Client: The target is a bacterial transcription activator effector binding domain-containing protein from Frischella perrara, and the binder is an 87-residue minibinder.
Target sequence: MFSNNLQIIGRQTLKKMIGKSIELYTTHHSLDISEQSNNQKIFNLWQQFMVKYYSQLKPFLINENIISLEGTIADNHIRKWAMVEIDDENDNLSKFTELEILTLNSNYFGFTHTGSAIQFNSSFQKSIEYLKTNKIQIDERYPRLEIMHNIYQPDVPLSKEQFWIPIIC
Starting binder sequence: DDEDDEDEAYRILLRFMRKRFLRFLASIRDDSDDGDDDSDDEVRALVRRFIFYANQLFKGPSSSSGSSSDVREEIRKLDLIIAAAIP

Backbone model:
Amino acid sequence: MFSNNLQIIGRQTLKKMIGKSIELYTTHHSLDISEQSNNQKIFNLWQQFMVKYYSQLKPFLINENIISLEGTIADNHIRKWAMVEIDDENDNLSKFTELEILTLNSNYFGFTHTGSAIQFNSSFQKSIEYLKTNKIQIDERYPRLEIMHNIYQPDVPLSKEQFWIPIIC
Amino acid sequence: DDEDDEDEAYRILLRFMRKRFLRFLASIRDDSDDGDDDSDDEVRALVRRFIFYANQLFKGPSSSSGSSSDVREEIRKLDLIIAAAIP
Repeated sequence: MFSNNLQIIGRQTLKKMIGKSIELYTTHHSLDISEQSNNQKIFNLWQQFMVKYYSQLKPFLINENIISLEGTIADNHIRKWAMVEIDDENDNLSKFTELEILTLNSNYFGFTHTGSAIQFNSSFQKSIEYLKTNKIQIDERYPRLEIMHNIYQPDVPLSKEQFWIPIIC
Repeated sequence: DDEDDEDEAYRILLRFMRKRFLRFLASIRDDSDDGDDDSDDEVRALVRRFIFYANQLFKGPSSSSGSSSDVREEIRKLDLIIAAAIP
């Protein structure tokens, strides 16, 4: 059994991304049936983005990563993004008028989760404990990121994804 | 090749769905801390609603018959973990 799923990357900066987002109201309780309506909205977000735009965006991508963001607007009110990473200097992206360009200028602390998606919450909780122990404060004004390579397999034990937590310098 | 890129997009999307399903199962397990086997019906109902929403998103287009073997394999992987979650 693999018991240590968390690796520390360290401080990360600046990411420019293009994609789509939605706003959701959430109870933060997975057993609430209303959260299944939120799942439908999240799936629809990803379907609309990936099916309609991914092939068109592929020439502009600087890597093969797929990025999910979540940010807090208010208590029980969040924004979710489906994004891919792009180059700062590519002006040809203006033709994607229905897409949102997001530049993250805040500071982040990056981690790698290795293992099945079932084990992710354990890695996430350990990352929070690491930040607390090292007196690194989370900046809740900015979204957190989950970064997976486009060949990511969520049920493979050696599969890896990154997650970045926004921090106060 | 647009067909290869579209195929890749569908594979990524199906993996994302599988990722979210696995995290959902883990969160249900953590939130069901009373240890009661009678909560199995509640979990089963939530899993069925999750499957219903996922299926609405991907069964609409009739062009799914043109899907590559790799896309069909990703669909099979999703179906298997769903079937395992509903004993």
Where does the binder sit?

Consultant: On a groove with three kinds of surface. Target helices supply Asn39, Ile42, Phe43, Trp46, Gln47, Met50, Tyr54 and Lys58, with Ala117, Ile118 and Phe120 further along. Strands add Glu146, Met148 and Glu161, and a loop runs from Asn150 to Asp155. The binder's helix 1 makes most of the contacts, helix 2 lies near Asn39 and Phe43, and helix 3 reaches Gln153. Every structure and every binding effect discussed here is a computer prediction, not a measurement.

Client: The first round puts alanine in place of Asp34, in a binder loop. What does Asp34 touch?

Consultant: Nothing lasting on the target. The mutation is predicted to be neutral, so the starting design remains the reference. Ala34 has no steady target contact either, which probably explains the lack of effect.

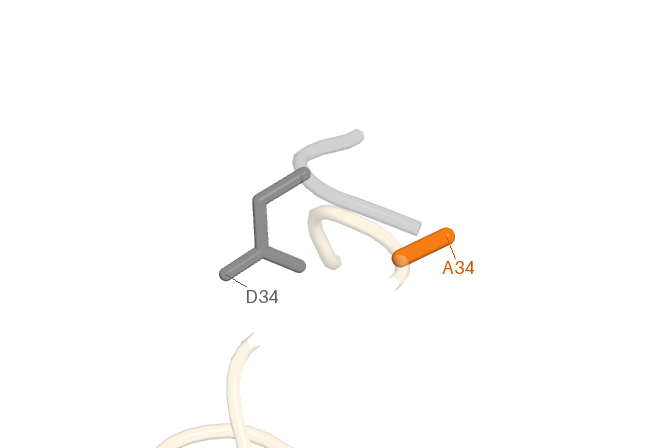
Alanine in place of Asp34, with the old side chain gray and the new one orange; target residues are blue in these close-ups, but none lies close enough to be drawn here. These views use one predicted model apiece and draw its polar contacts as dashes; only those that persist from model to model count as bonds in the text.

Client: Next, three mutations together: arginine in place of Lys19, histidine in place of Arg23 and isoleucine in place of Leu57.

Consultant: On helix 1, Lys19 and Arg23 both form salt bridges with the target's Glu146 and Glu161; Lys19 also meets Tyr152 and Pro154, and Arg23 meets Ala117 and Phe120. Leu57, on helix 2, rests against Phe43 and Gln47. Predicted affinity hardly moves, and the reference stays. His23 gives up the salt bridges but keeps Ala117 and Phe120, while Arg19 retains both acidic partners, which may soften the loss. Ile57 keeps its predecessor's contacts.

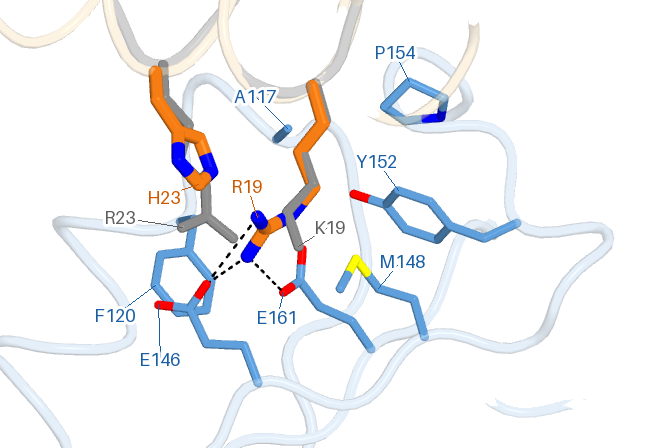
Arginine in place of Lys19 and histidine in place of Arg23, near the target's Ala117, Phe120, Glu146, Met148, Tyr152, Pro154 and Glu161.

Client: Another triple: valine in place of Arg20, glutamine in place of Leu46 and glutamate in place of Leu57.

Consultant: Arg20, on helix 1, hydrogen-bonds to the target's Asn39 and lies against Ile42 and Phe43, with Lys80's like charge nearby. On helix 2, Leu46 covers Leu31, Ile33 and Gln36, and Leu57 covers Phe43 and Gln47. The set is predicted to be neutral, leaving the reference unchanged. Val20 keeps only Phe43, Gln46 just grazes Glu35 and Asn39, and Glu57 hydrogen-bonds to Gln47. These contacts don't show why the losses cost so little.

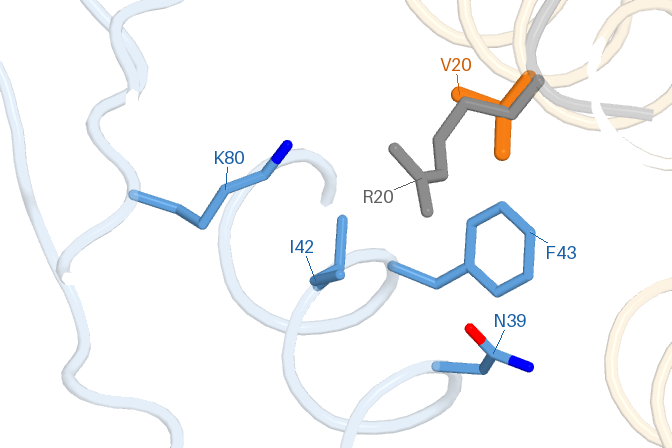
Valine in place of Arg20, near the target's Asn39, Ile42, Phe43 and Lys80.

Client: Now threonine in place of Met17, glutamine in place of Phe24 and asparagine in place of Ser65.

Consultant: Met17 and Phe24 are on helix 1. The first leans on the target's Phe43; the second only brushes Ser30 and Gln36. Ser65, in a loop, has no steady target contact. Predicted affinity increases, and this triple mutant becomes the new reference. Gln24 now hydrogen-bonds to Asn39, Thr17 keeps only a light touch on Phe43, and Asn65 still has no steady contact. A polar side chain facing Asn39 may help, but the three mutations arrive together, so none can claim the gain.

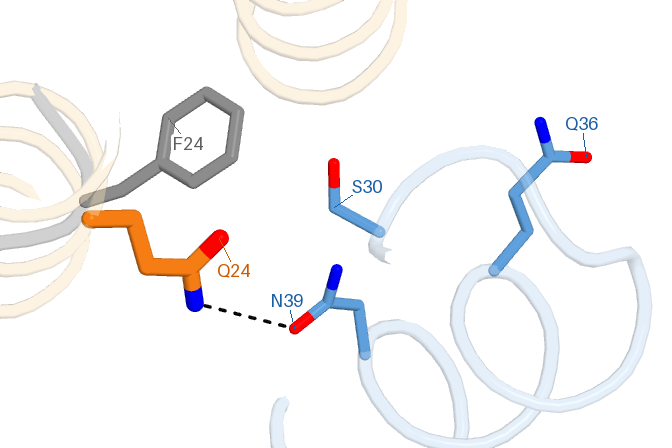
Glutamine in place of Phe24, near the target's Ser30, Gln36 and Asn39.

Client: On that new reference, tyrosine replaces Glu8, valine replaces Phe52 and tryptophan replaces Lys77.

Consultant: Glu8, on helix 1, forms a salt bridge with the target's Lys58, hydrogen-bonds to Asn150 and touches Tyr54. Phe52 on helix 2 and Lys77 on helix 3 make only slight contact, with Gln40 and Gln153. Predicted affinity falls sharply, so the reference holds. Tyr8 still meets Tyr54 and Asn150, and Trp77 gains Asp155, yet the salt bridge to Lys58 is gone. Losing that charge pair is a plausible cause, though the round cannot separate the three.

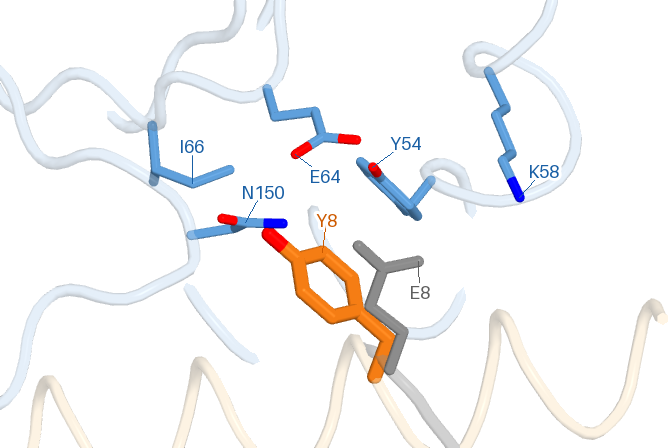
Tyrosine in place of Glu8, near the target's Tyr54, Lys58, Glu64, Ile66 and Asn150.

Client: What about glutamate in place of Arg20, on its own?

Consultant: In the current reference, Arg20 hydrogen-bonds to the target's Asn39 and touches Ile42. Reversing its charge is predicted to be neutral, and the reference stays. Glu20 has no steady target contact. Since valine was also tolerated here, albeit in a group, this position probably contributes little.

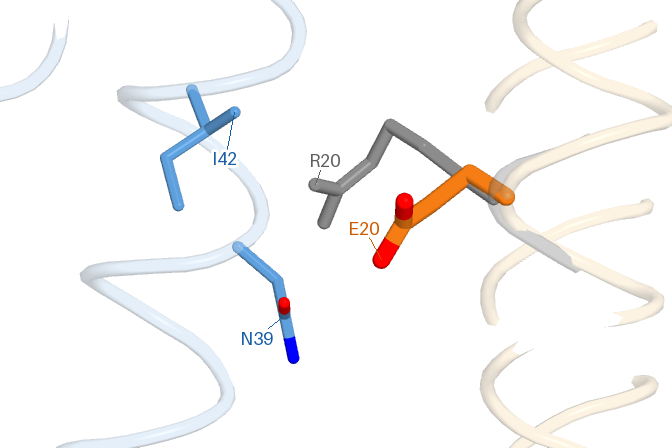
Glutamate in place of Arg20, near the target's Asn39 and Ile42.

Client: And valine in place of Arg23, again alone?

Consultant: Arg23 still bridges the target's Glu146 and Glu161 and lies on Ala117 and Phe120. This mutation is predicted to be strongly deleterious, and the reference is kept. Val23 retains only Ala117, and the binder shifts in its modelled pose. Valine is small and uncharged, so it probably loses too much at once; histidine, tolerated earlier alongside other mutations, kept Phe120.

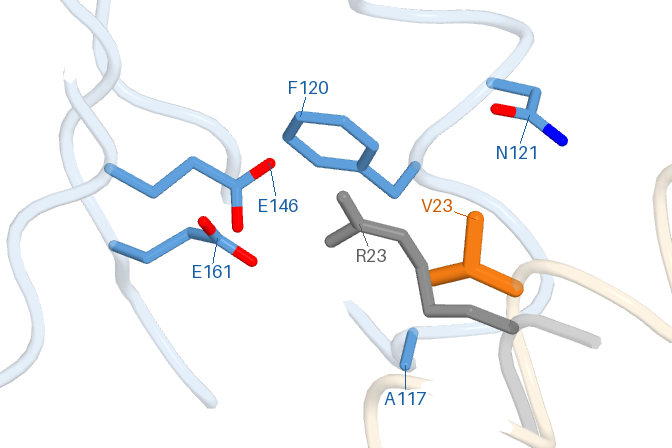
Valine in place of Arg23, near the target's Ala117, Phe120, Asn121, Glu146 and Glu161.

Client: Asparagine in place of Gln24 looks mild. Is it?

Consultant: Gln24 hydrogen-bonds to the target's Asn39. Despite the similar chemistry, predicted affinity drops a long way, and the reference stands. Asn24 only skims Asn39 and the hydrogen bond is lost, probably because the side chain is shorter.

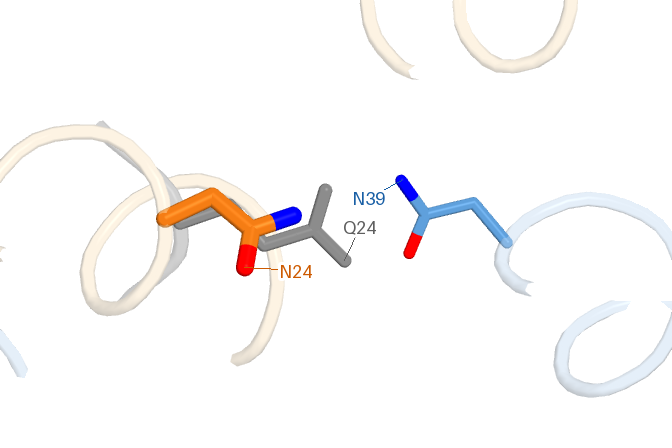
Asparagine in place of Gln24, near the target's Asn39.

Client: The next round returns to position 8: lysine in place of Glu8, with asparagine in place of Asp41 and leucine in place of Phe52.

Consultant: Glu8 has the Lys58, Asn150 and Tyr54 contacts described before. On helix 2, Asp41 has no steady target contact and Phe52 just grazes Gln40. The combination is predicted to be highly deleterious, so the reference is unchanged. Lys8 now sits near the target's Lys58, positive against positive, and repulsion is a likely contributor. Position 52 changes in both rounds that alter Glu8, so the blame is not fully isolated.

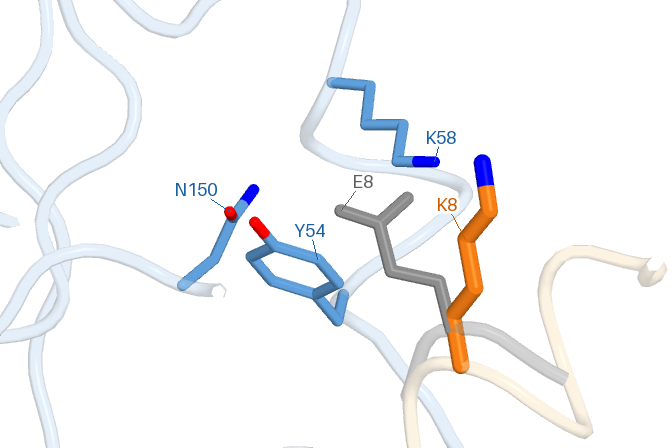
Lysine in place of Glu8, near the target's Tyr54, Lys58 and Asn150.

Client: Lysine in place of Leu13, then, as a single mutation.

Consultant: Leu13 sits mid-helix 1 against the target's Trp46 and Gln47. Predicted affinity collapses, and the reference remains. The model settles on no reliable binding pose, so there are no new contacts to interpret. A charged side chain probably suits the surface around Trp46 badly.

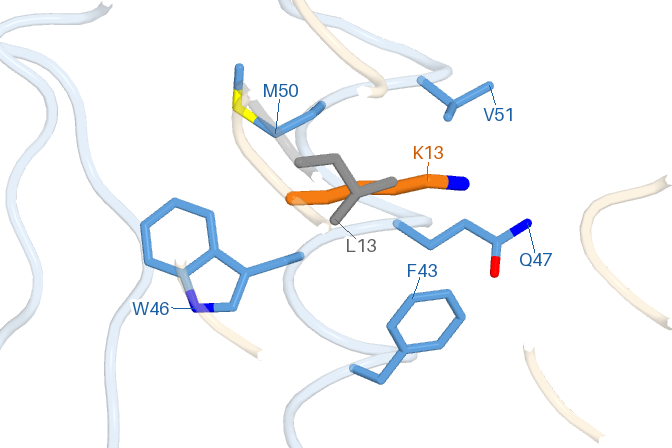
Lysine in place of Leu13, near the target's Phe43, Trp46, Gln47, Met50 and Val51.

Client: Tyrosine in place of Asp30, near the end of helix 1?

Consultant: Asp30 makes only a glancing contact with the target's Asn121. Even so, the mutation is predicted to be severely deleterious, and the reference stays put. Tyr30 merely grazes Gln125. The contacts don't account for so large a drop.

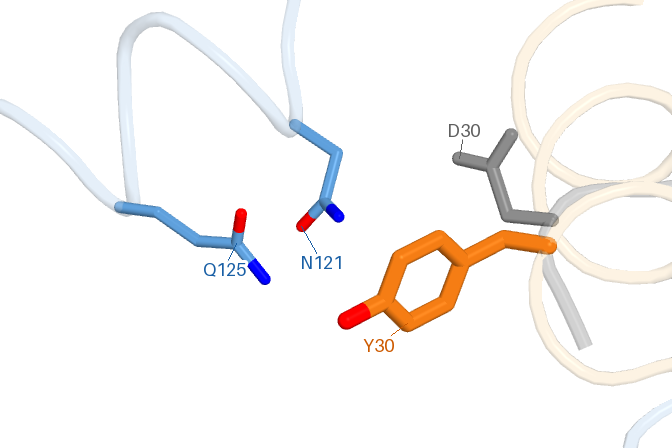
Tyrosine in place of Asp30, near the target's Asn121 and Gln125.

Client: Phenylalanine in place of Ala45, on helix 2?

Consultant: Ala45 scarcely reaches the target's Leu31. Predicted affinity falls steeply, and the reference is retained. Phe45 actually gains contact with Leu31 and Gln36, so more contact does not mean stronger predicted binding. The contacts leave the reason open.

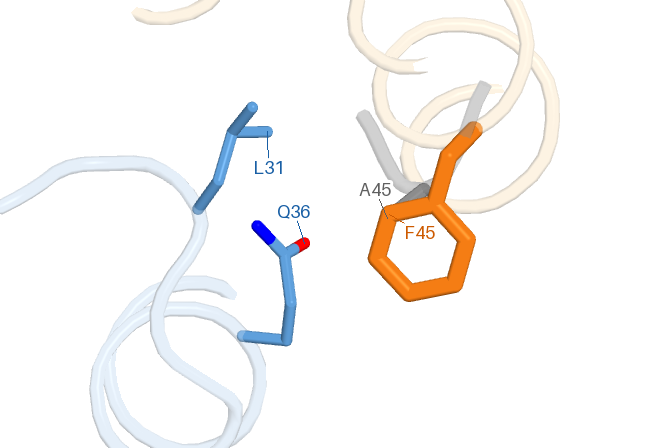
Phenylalanine in place of Ala45, near the target's Leu31 and Gln36.

Client: Glutamate in place of Arg49, also on helix 2?

Consultant: Arg49 has only a weak contact with the target's Gln36. The charge reversal is predicted to be beneficial, and the design carrying it becomes the new reference. Glu49 hydrogen-bonds to Asn39 and lies against it, a polar pairing that may explain the gain.

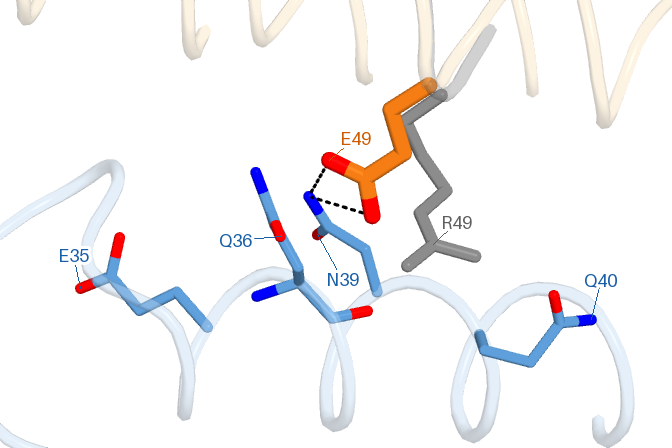
Glutamate in place of Arg49, near the target's Glu35, Gln36, Asn39 and Gln40.

Client: With Glu49 in the reference, glutamate replaces Leu13, phenylalanine replaces Arg18 and valine replaces Phe52.

Consultant: Leu13 now touches the target's Met50 as well as Trp46 and Gln47. Arg18, also on helix 1, pairs with Asp155, hydrogen-bonds to Gln153 and meets Pro154. Phe52 only grazes Gln40. Together they are predicted to be heavily deleterious, and the reference survives. Glu13 loses Met50, while Phe18 keeps Pro154 and Asp155 but not the salt bridge or hydrogen bond. Charge at 13 and lost charge at 18 may both hurt; their shares are unknown.

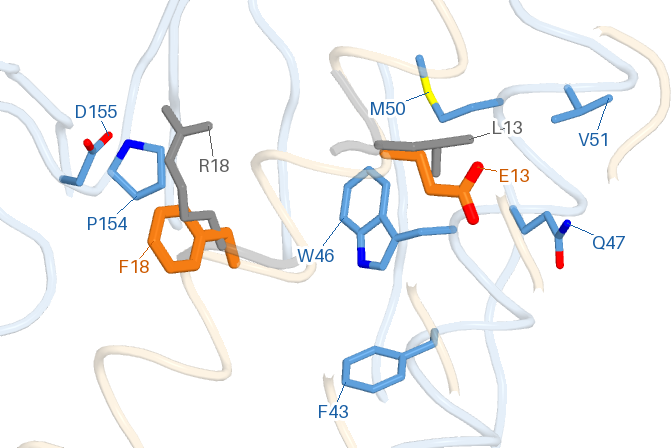
Glutamate in place of Leu13 and phenylalanine in place of Arg18, near the target's Phe43, Trp46, Gln47, Met50, Val51, Pro154 and Asp155.

Client: Arginine in place of Lys19, this time alone?

Consultant: Lys19 bridges the target's Glu146 and Glu161 and touches Met148, Tyr152 and Pro154. Predicted affinity stays level, as does the reference. Arg19 keeps every one of those contacts, and the positive charge is conserved, which probably explains the tie.

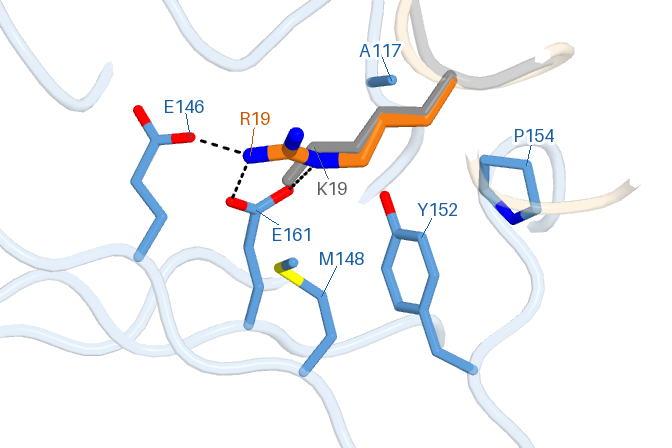
Arginine in place of Lys19, near the target's Ala117, Glu146, Met148, Tyr152, Pro154 and Glu161.

Client: And glycine in place of Ala26, on helix 1?

Consultant: Ala26 rests on the target's Ile118. The change is predicted to be neutral, so the reference is not replaced. Gly26 hardly meets Ile118, but neighbouring Leu25 now does, which may compensate.

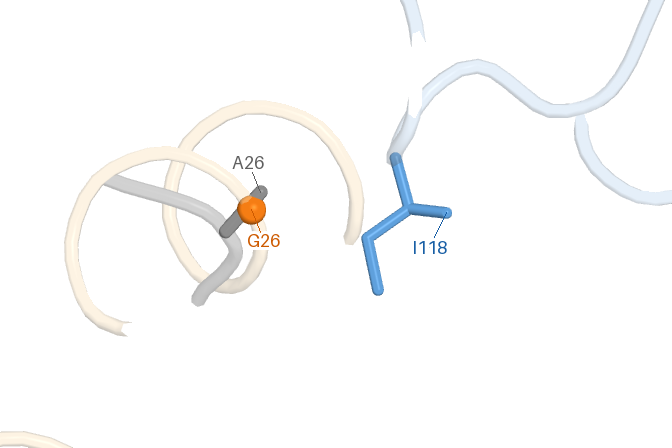
Glycine in place of Ala26, near the target's Ile118.

Client: Which design stands at the end?

Consultant: The one with threonine at 17, glutamine at 24, glutamate at 49 and asparagine at 65. Its predicted affinity is far higher than the starting design's.
Final binder sequence: DDEDDEDEAYRILLRFTRKRFLRQLASIRDDSDDGDDDSDDEVRALVREFIFYANQLFKGPSSSNGSSSDVREEIRKLDLIIAAAIP

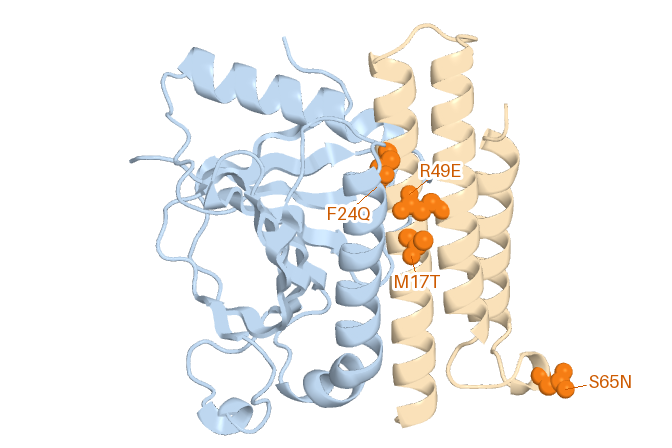
The whole final complex, with the target pale blue, the binder pale orange and the side chains that differ from the start shown as orange spheres.

Client: So what does this target want from a binder?

Consultant: The predictions favor a helix 1 whose side chains match each patch. Position 13 wants a greasy residue such as leucine against Trp46, Gln47 and Met50; lysine there fails alone, and glutamate fails in company. Facing Glu146 and Glu161, position 19 accepts lysine or arginine, and position 23 favors arginine over valine, with histidine tolerated only in a grouped test. Near Asn39, glutamine at 24 and glutamate at 49 look well suited, and shortening Gln24 is costly.

More tentatively, an acid at 8 suits Lys58 and arginine at 18 suits Asp155, since those positions were only changed alongside others. Positions 20, 26 and 34 look forgiving, and so, in grouped tests, do 46 and 57. The predictions advise against charge at 13, positive charge beside Lys58, and bulky aromatics at 30 or 45, even though the contacts don't explain those last two. Phe16 and Leu22 also touch the target extensively, but no round tests them.